# Substitutions in a nanobody against a LuxR family regulator

The starting design is a 123-residue nanobody modelled against a regulatory LuxR family protein from Actinomycetes, possibly a single domain of it.

Target sequence: MAYALEESLAPTPPPPANEATAPLTRRERQVADLVARGMTNNEIAAELTISRRTAEGHVEHILTKLGFTSRAQIAAWAARHHEPEARNGSLSAP

Starting nanobody: QVKLEESGGGSVQAGGSLRLSCAASGHIDNILFMGWFRQVPGKEREGVARIFIRYGTIWYADSVRDRFTISQDNAKNTVYLQMNSLKLEDTAIYYCTLDQEDEDDPDDFYRVWGQGTQVTVSS

Modelled complex:
């Protein structure tokens, strides 16, 4: 049976957890953003206080989930899907 | 604990085919990924193929794309690597891996490695 593409979602959905697109975890999204900044696995590991092997594994997971073959693709994707996570924190000066 | 049992390695002439199998057993809760790495002595271990078990999305290294196919049998917690059109540079020890969700730390995962199986391609 041919399935209909999901047209019921908003025109510009974020990459949410759904059946059509494998969702990134919170940690994987952090890693994708650091890849977009040009960081190596060692630098990501230091930034997040995790092992290099763990950082490398997150990159591997992101590639597999998004169907990508290179870090450059992750970086391009993250640039298009990166948005500020906090909306109200832009002006709370003490 | 999780155990991985690899099989299917061996020797073959260039242009030939082999099929590797990797069966997981033990405490298998929420398998995220299964896949294959390989290592030539004196070189760094490299990823070969990986599958996101729940969603079926697949990654291949560029060097094996279009020649190798990873597939899964969810009922048996088993993955297969069909290796066709083998080349001399495919000679390596092939390791099965399983990445499992860390239920106590969602920011981490467990990786289990098989003991490795030799694949030798000769001219």
């Amino acid at each position: 049976m041919a399935y209909a593409l999901e047209e019921s979602l908003a025109p510009t959905p974020p990459p949410p957890a759904n059946e059509a697109t494998a969702p990134l975890t919170r940690r994987e999204r952090q890693v994708a953003d650091l890849v977009a900044r040009g960081m190596t696995n060692n630098e990501i590991a230091a930034e997040l206080t995790i092992s290099r092997r763990t950082a490398e594994g997150h990159v591997e997971h992101i590639l597999t989930k998004l169907g990508f073959t290179s870090r450059a693709q992750i970086a391009a994707w993250a640039a298009r899907h990166h948005e500020p996570e906090a909306r109200n924190g832009s002006l709370s000066a003490p | 604990q999780v155990k991985l049992e690899e099989s299917g390695g061996g020797s073959v002439q260039a242009g030939g085919s082999l099929r590797l199998s990797c069966a997981a057993s033990g405490h298998i809760d929420n398998i995220l990924f299964m896949g294959w790495f390989r290592q030539v002595p004196g070189k760094e271990r490299e990823g070969v193929a990986r599958i996101f078990i729940r969603y079926g999305t697949i990654w291949y290294a560029d060097s094996v794309r279009d020649r190798f196919t990873i597939s899964q049998d969810n009922a048996k917690n088993t993955v297969y690597l069909q290796m066709n059109s083998l080349k001399l540079e495919d000679t390596a020890i092939y390791y099965c891996t399983l990445d499992q969700e860390d239920e106590d730390d969602p920011d981490d995962f467990y990786r289990v490695w098989g003991q490795g199986t030799q694949v030798t391609v000769s001219s």

All structures and outcomes here are computed, and none is measured. Numbering runs sequentially along each chain rather than by an antibody scheme.

The nanobody sits mainly on helical surface. F33 in CDR1 rests against target H61, T64 and K65. In CDR2, R50 forms a salt bridge with target E60 and a hydrogen bond to target T64, which T57 and W59 also contact. F52 lies against target A22 and K65, and Y55 against the target loop residues A22 and P23.

In CDR3, D99 hydrogen-bonds to target H61, and F109 covers target G57, H58 and H61. D107 pairs with target R26 and R27, and R111 with target E60. Framework R45 lies near the like-charged target R53. Each mutant is made from, and compared with, the best design so far, called the reference.

## 1. F33A and D99Y

Under F33A and D99Y, predicted affinity falls sharply. The mutant cannot be placed reliably on the target. Alanine removes the ring that covers target H61, T64 and K65, while tyrosine replaces a small hydrogen-bond partner of target H61 with a bulky one. Either could be responsible.

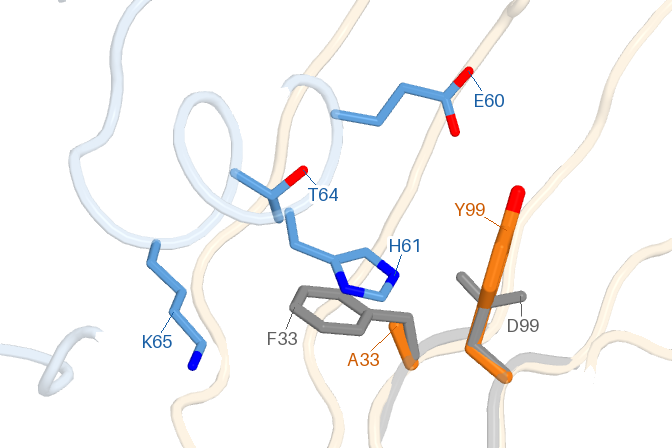
F33A and D99Y overlaid on the reference pose near target E60, H61, T64 and K65, with old side chains gray, new ones orange and target residues blue. Only one of the repeated predictions is pictured each time, with dashes for its possible hydrogen bonds; the discussion ignores those that don't recur across predictions.

## 2. F33Y and Y55W

If F33Y and Y55W are introduced, the nanobody is predicted to be a looser partner. Y33 gains a hydrogen bond to the backbone of target H61 but loses target K65, and W55 keeps target A22 but loses target P23. The new bond may not repay the lost packing.

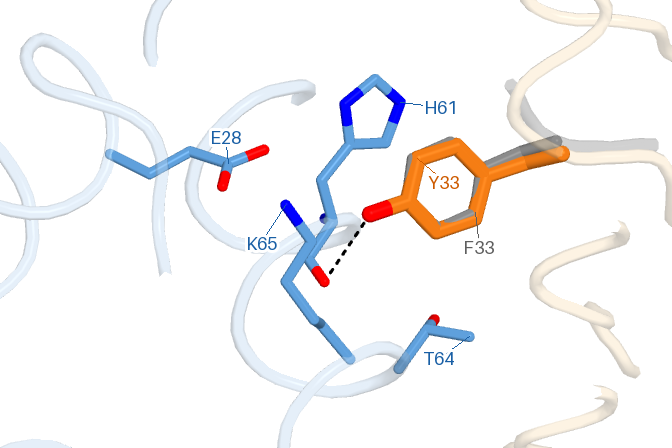
F33Y with target E28, H61, T64 and K65.

## 3. R50V and Y55M

Against the reference, the R50V and Y55M mutant is predicted to bind far more weakly. No dependable binding geometry emerges. Valine cannot reproduce the polar bonds of R50 to target E60 and T64, a plausible cause, although the ring against target A22 and P23 is also removed.

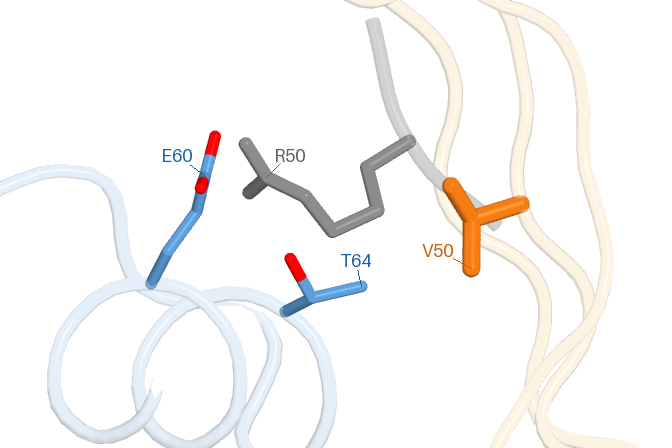
R50V with target E60 and T64.

## 4. F52L and D108Y

With F52L and D108Y, modelled binding comes out weaker. The smaller L52 keeps target K65 but no longer reaches target A22, while position 108 only grazes target T54 before and after. The nanobody shifts, and W59 gains a hydrogen bond to the backbone of target F68. This seems outweighed by the loss of R50 packing and the T57 hydrogen bond at target T64, and of the D107 salt bridge to target R27.

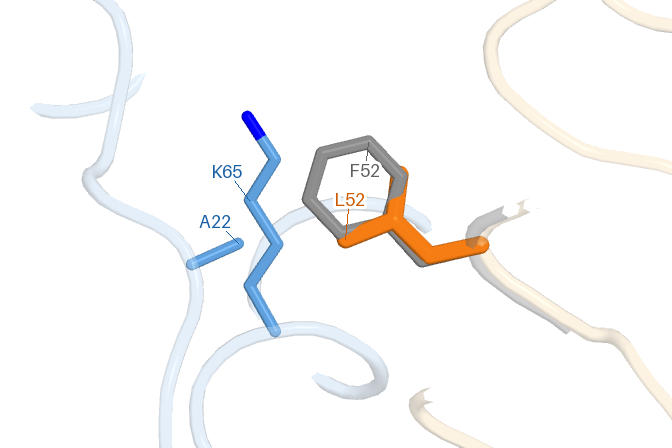
F52L near target A22 and K65, with the reference overlaid on the mutant pose.

## 5. F52Y

Under F52Y, predicted affinity goes up, and this mutant becomes the reference. Tyrosine lies against target A22 and K65 just as phenylalanine does, so the contacts do not explain the gain. The hydroxyl may suit the partly polar surroundings of a lysine.

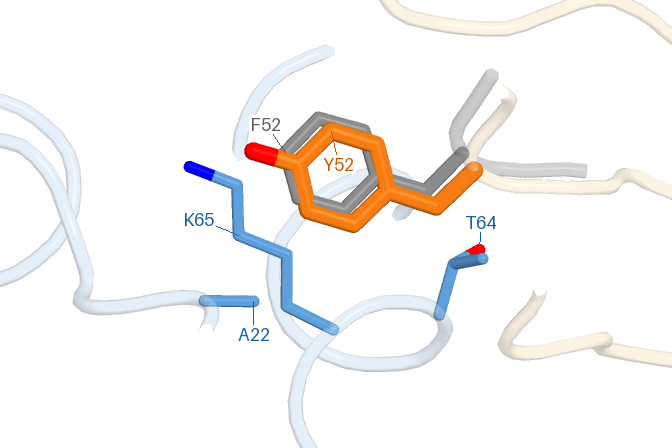
F52Y with target A22, T64 and K65.

## 6. I51D

If I51D is built in, the target is expected to hold the nanobody more loosely. The marginal contact of I51 with target T64 disappears, as does the hydrogen bond from T57 to that residue's backbone. A charge in place of a hydrophobic side chain may unsettle CDR2.

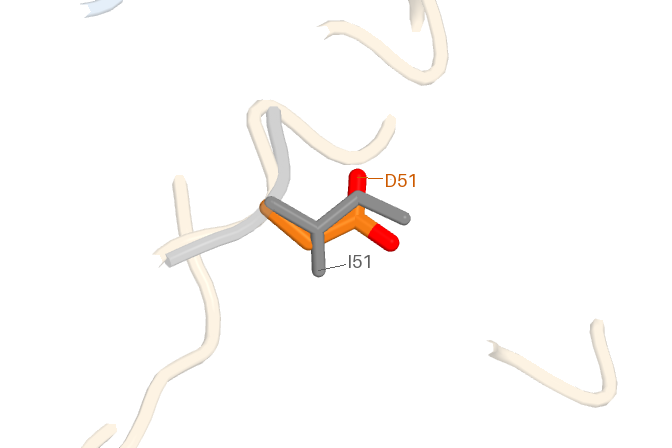
I51D, with the reference overlaid on the mutant pose and no target residue near enough to draw.

## 7. R50L and T57I

Compared with the reference, the R50L and T57I mutant has far weaker predicted binding. Its position on the target is uncertain. Leucine has no charge to offer target E60, and isoleucine removes the hydroxyl at a position that hydrogen-bonds to the backbone of target T64. This patch probably needs polar partners.

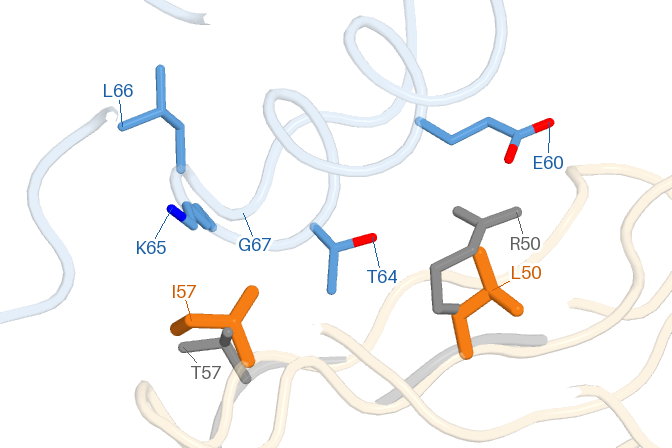
R50L and T57I overlaid on the reference pose near target E60, T64 and K65.

## 8. Y55T and R111G

With Y55T and R111G, computed binding comes out much weaker. The model finds no convincing arrangement. Threonine shortens the side chain that meets target A22, while glycine removes the R111 salt bridge to target E60 and may make CDR3 more flexible. The effects cannot be separated.

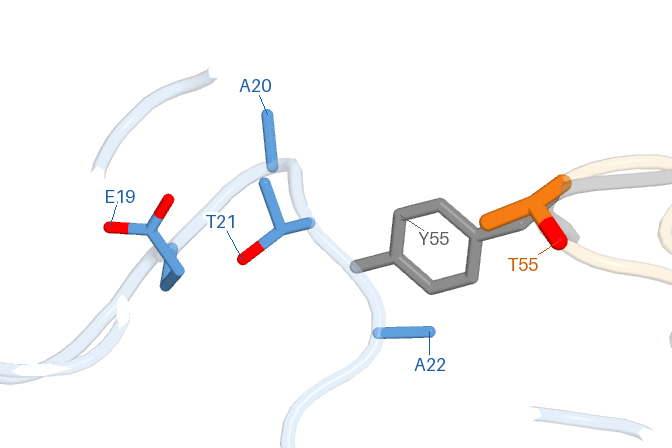
Y55T overlaid on the reference pose near target E19, A20, T21 and A22.

## 9. Y55M and Y110V

Under Y55M and Y110V, predicted affinity rises, and both are carried forward. M55 gives up the contact with target A22, and position 110 has no lasting target contact in either form, so the contacts leave the gain unexplained. The tolerance of M55 here suggests that R50V is the main liability in mutant 3.

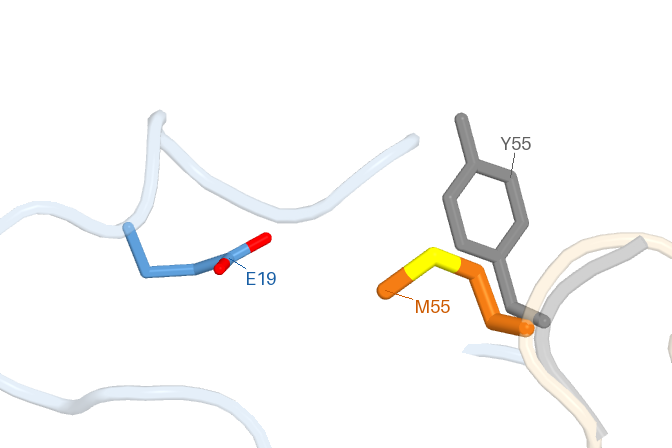
Y55M near target E19, with the preceding reference overlaid on the mutant pose.

## 10. R50K and G56F

If R50K and G56F are introduced, the nanobody is predicted to be a far looser partner. Lysine keeps the positive charge but only brushes target E60 and T64, losing the salt bridge and hydrogen bond. Arginine's reach and branched polar head therefore seem to matter. Position 56 makes no stable target contact either way, though replacing glycine could strain the loop.

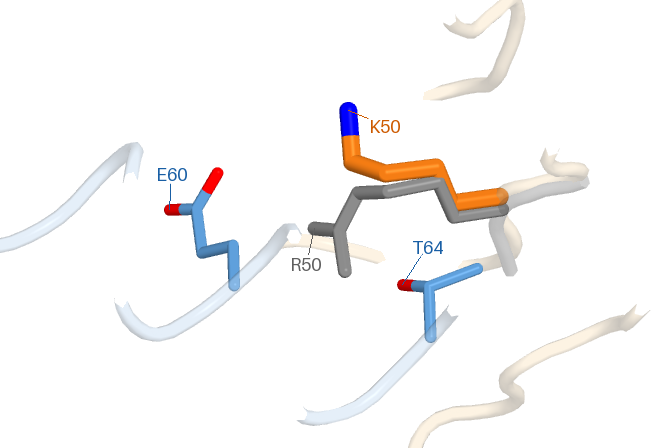
R50K with target E60 and T64.

## 11. F33M and R50Y

Set against the reference, the F33M and R50Y mutant binds much more weakly in the model. M33 trades target K65 for target E60. Y50 hydrogen-bonds to target E60 but loses the salt bridge and the hold on target T64. New packing by L32 on target H61, and by Y52 on target H61 and T64, apparently cannot compensate.

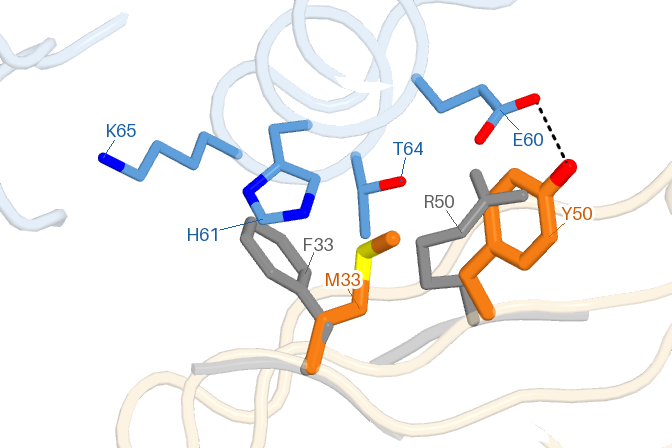
F33M and R50Y with target E60, H61, T64 and K65.

## 12. Y52H and T57Y

With Y52H and T57Y, predicted binding comes out far weaker. No trustworthy complex is obtained. Histidine offers a smaller, more polar ring where Y52 now meets target P23 and K65, and tyrosine may be too large where T57 approaches the backbone of target T64.

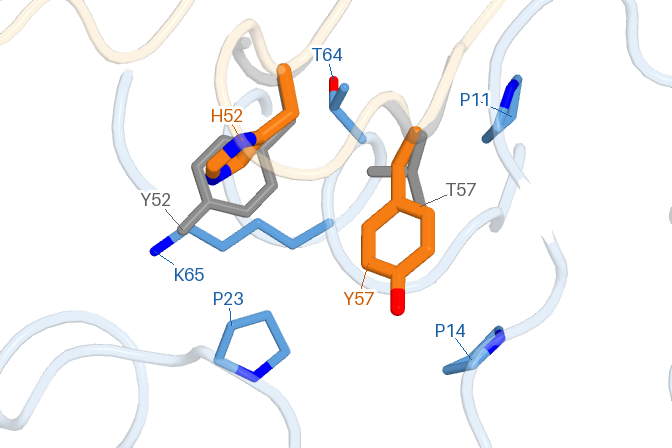
Y52H and T57Y overlaid on the reference pose near target P23, T64 and K65.

## 13. F109V

Under F109V, computed affinity drops steeply. In the reference, the ring spans target T54, G57, H58 and H61. Valine reaches only target H61, and the nanobody shifts. Because target G57 has no side chain, it probably leaves a shallow hollow on the helix that a broad ring can fill and valine cannot.

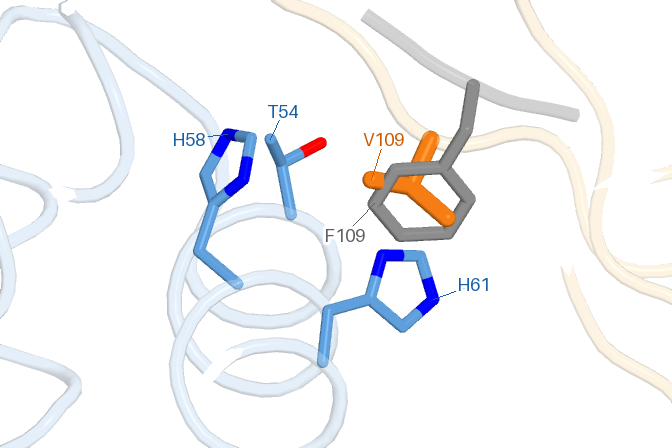
F109V near target T54, H58 and H61, with the reference overlaid on the mutant pose.

## 14. T57N and I58V

If T57N and I58V are built in, the nanobody is predicted to be a tighter partner, and both join the reference. Where T57 hydrogen-bonds to the backbone of target T64, N57 bonds to that of target K65 and lies against both residues. The pose adjusts, bringing Y52 and M55 onto target A22. Position 58 still only skims target T64, so N57 is the likelier contributor, though it is not tested alone.

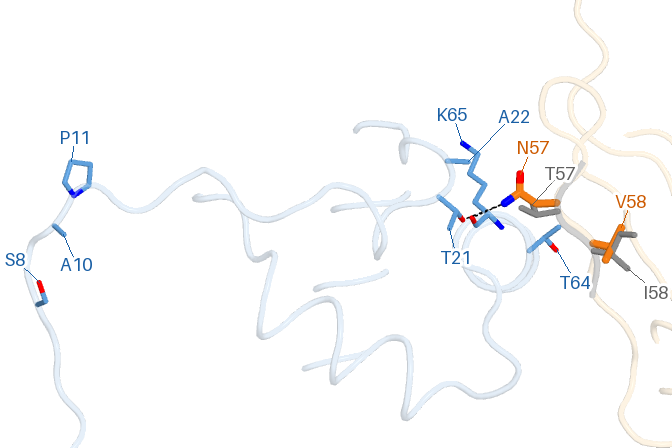
T57N and I58V with target T21, A22, T64 and K65.

## 15. V58T

The V58T mutant and the reference are predicted to bind about equally, and V58 is retained. The two side chains are similar in size and both make only glancing contact with target T64, which may explain why the hydroxyl matters little.

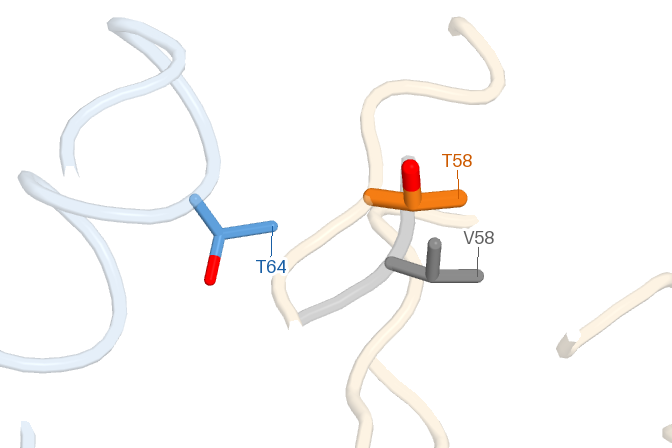
V58T with target T64.

## 16. D107V and D108H

With D107V and D108H, modelled binding comes out far weaker. The mutant has no well-defined placement. Valine cannot keep the D107 salt bridge to target R26, whereas D108 only brushes target T54 and H58. D107V is the more probable cause, but both substitutions remove negative charge near a basic patch.

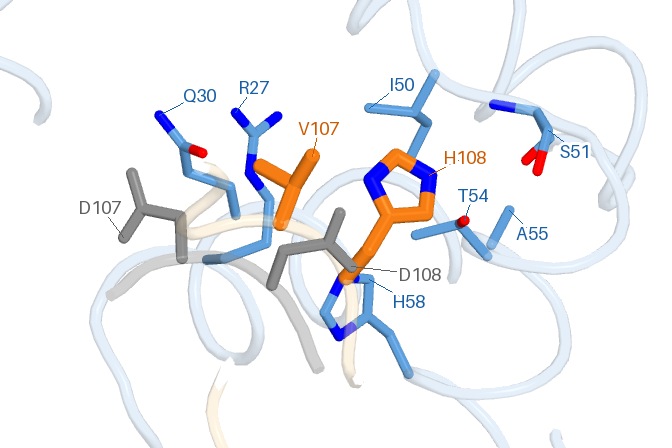
D107V and D108H overlaid on the reference pose near target R27, T54 and H58.

## The resulting design and what the target favors

The best design is mutant 14, which carries F52Y, Y55M, T57N, I58V and Y110V. It is predicted to bind far better than the starting design, and its interface is modelled with confidence.

Final nanobody: QVKLEESGGGSVQAGGSLRLSCAASGHIDNILFMGWFRQVPGKEREGVARIYIRMGNVWYADSVRDRFTISQDNAKNTVYLQMNSLKLEDTAIYYCTLDQEDEDDPDDFVRVWGQGTQVTVSS

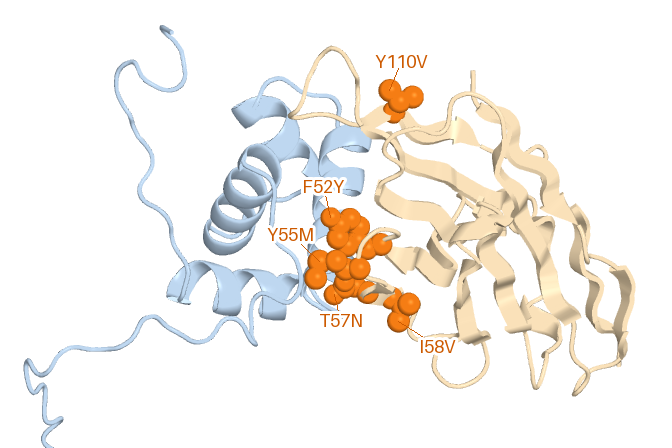
The whole final complex, with the target pale blue, the nanobody pale orange and side chains that differ from the start as orange spheres.

The predictions favor aromatic cover of the target's helical surface, with F109 over target G57, H58 and H61, and F33 over target H61, T64 and K65. Around these rings they favor complementary polar groups: R50 and R111 for target E60, D107 for target R26, and D99 for target H61. Of these positions, only 109 is tested alone.

In CDR2, they favor tyrosine at 52 against target A22 and K65, and a compact hydrogen-bonding residue such as asparagine at 57, with the untested W59 resting on target T64. Positions 55, 58 and 110 appear to allow some variation. The changes to avoid are shrinking F109, placing aspartate at 51 and, on the evidence of paired substitutions, replacing F33 or R50, putting a bulky side chain at 57, or removing the charges that CDR3 presents to the target.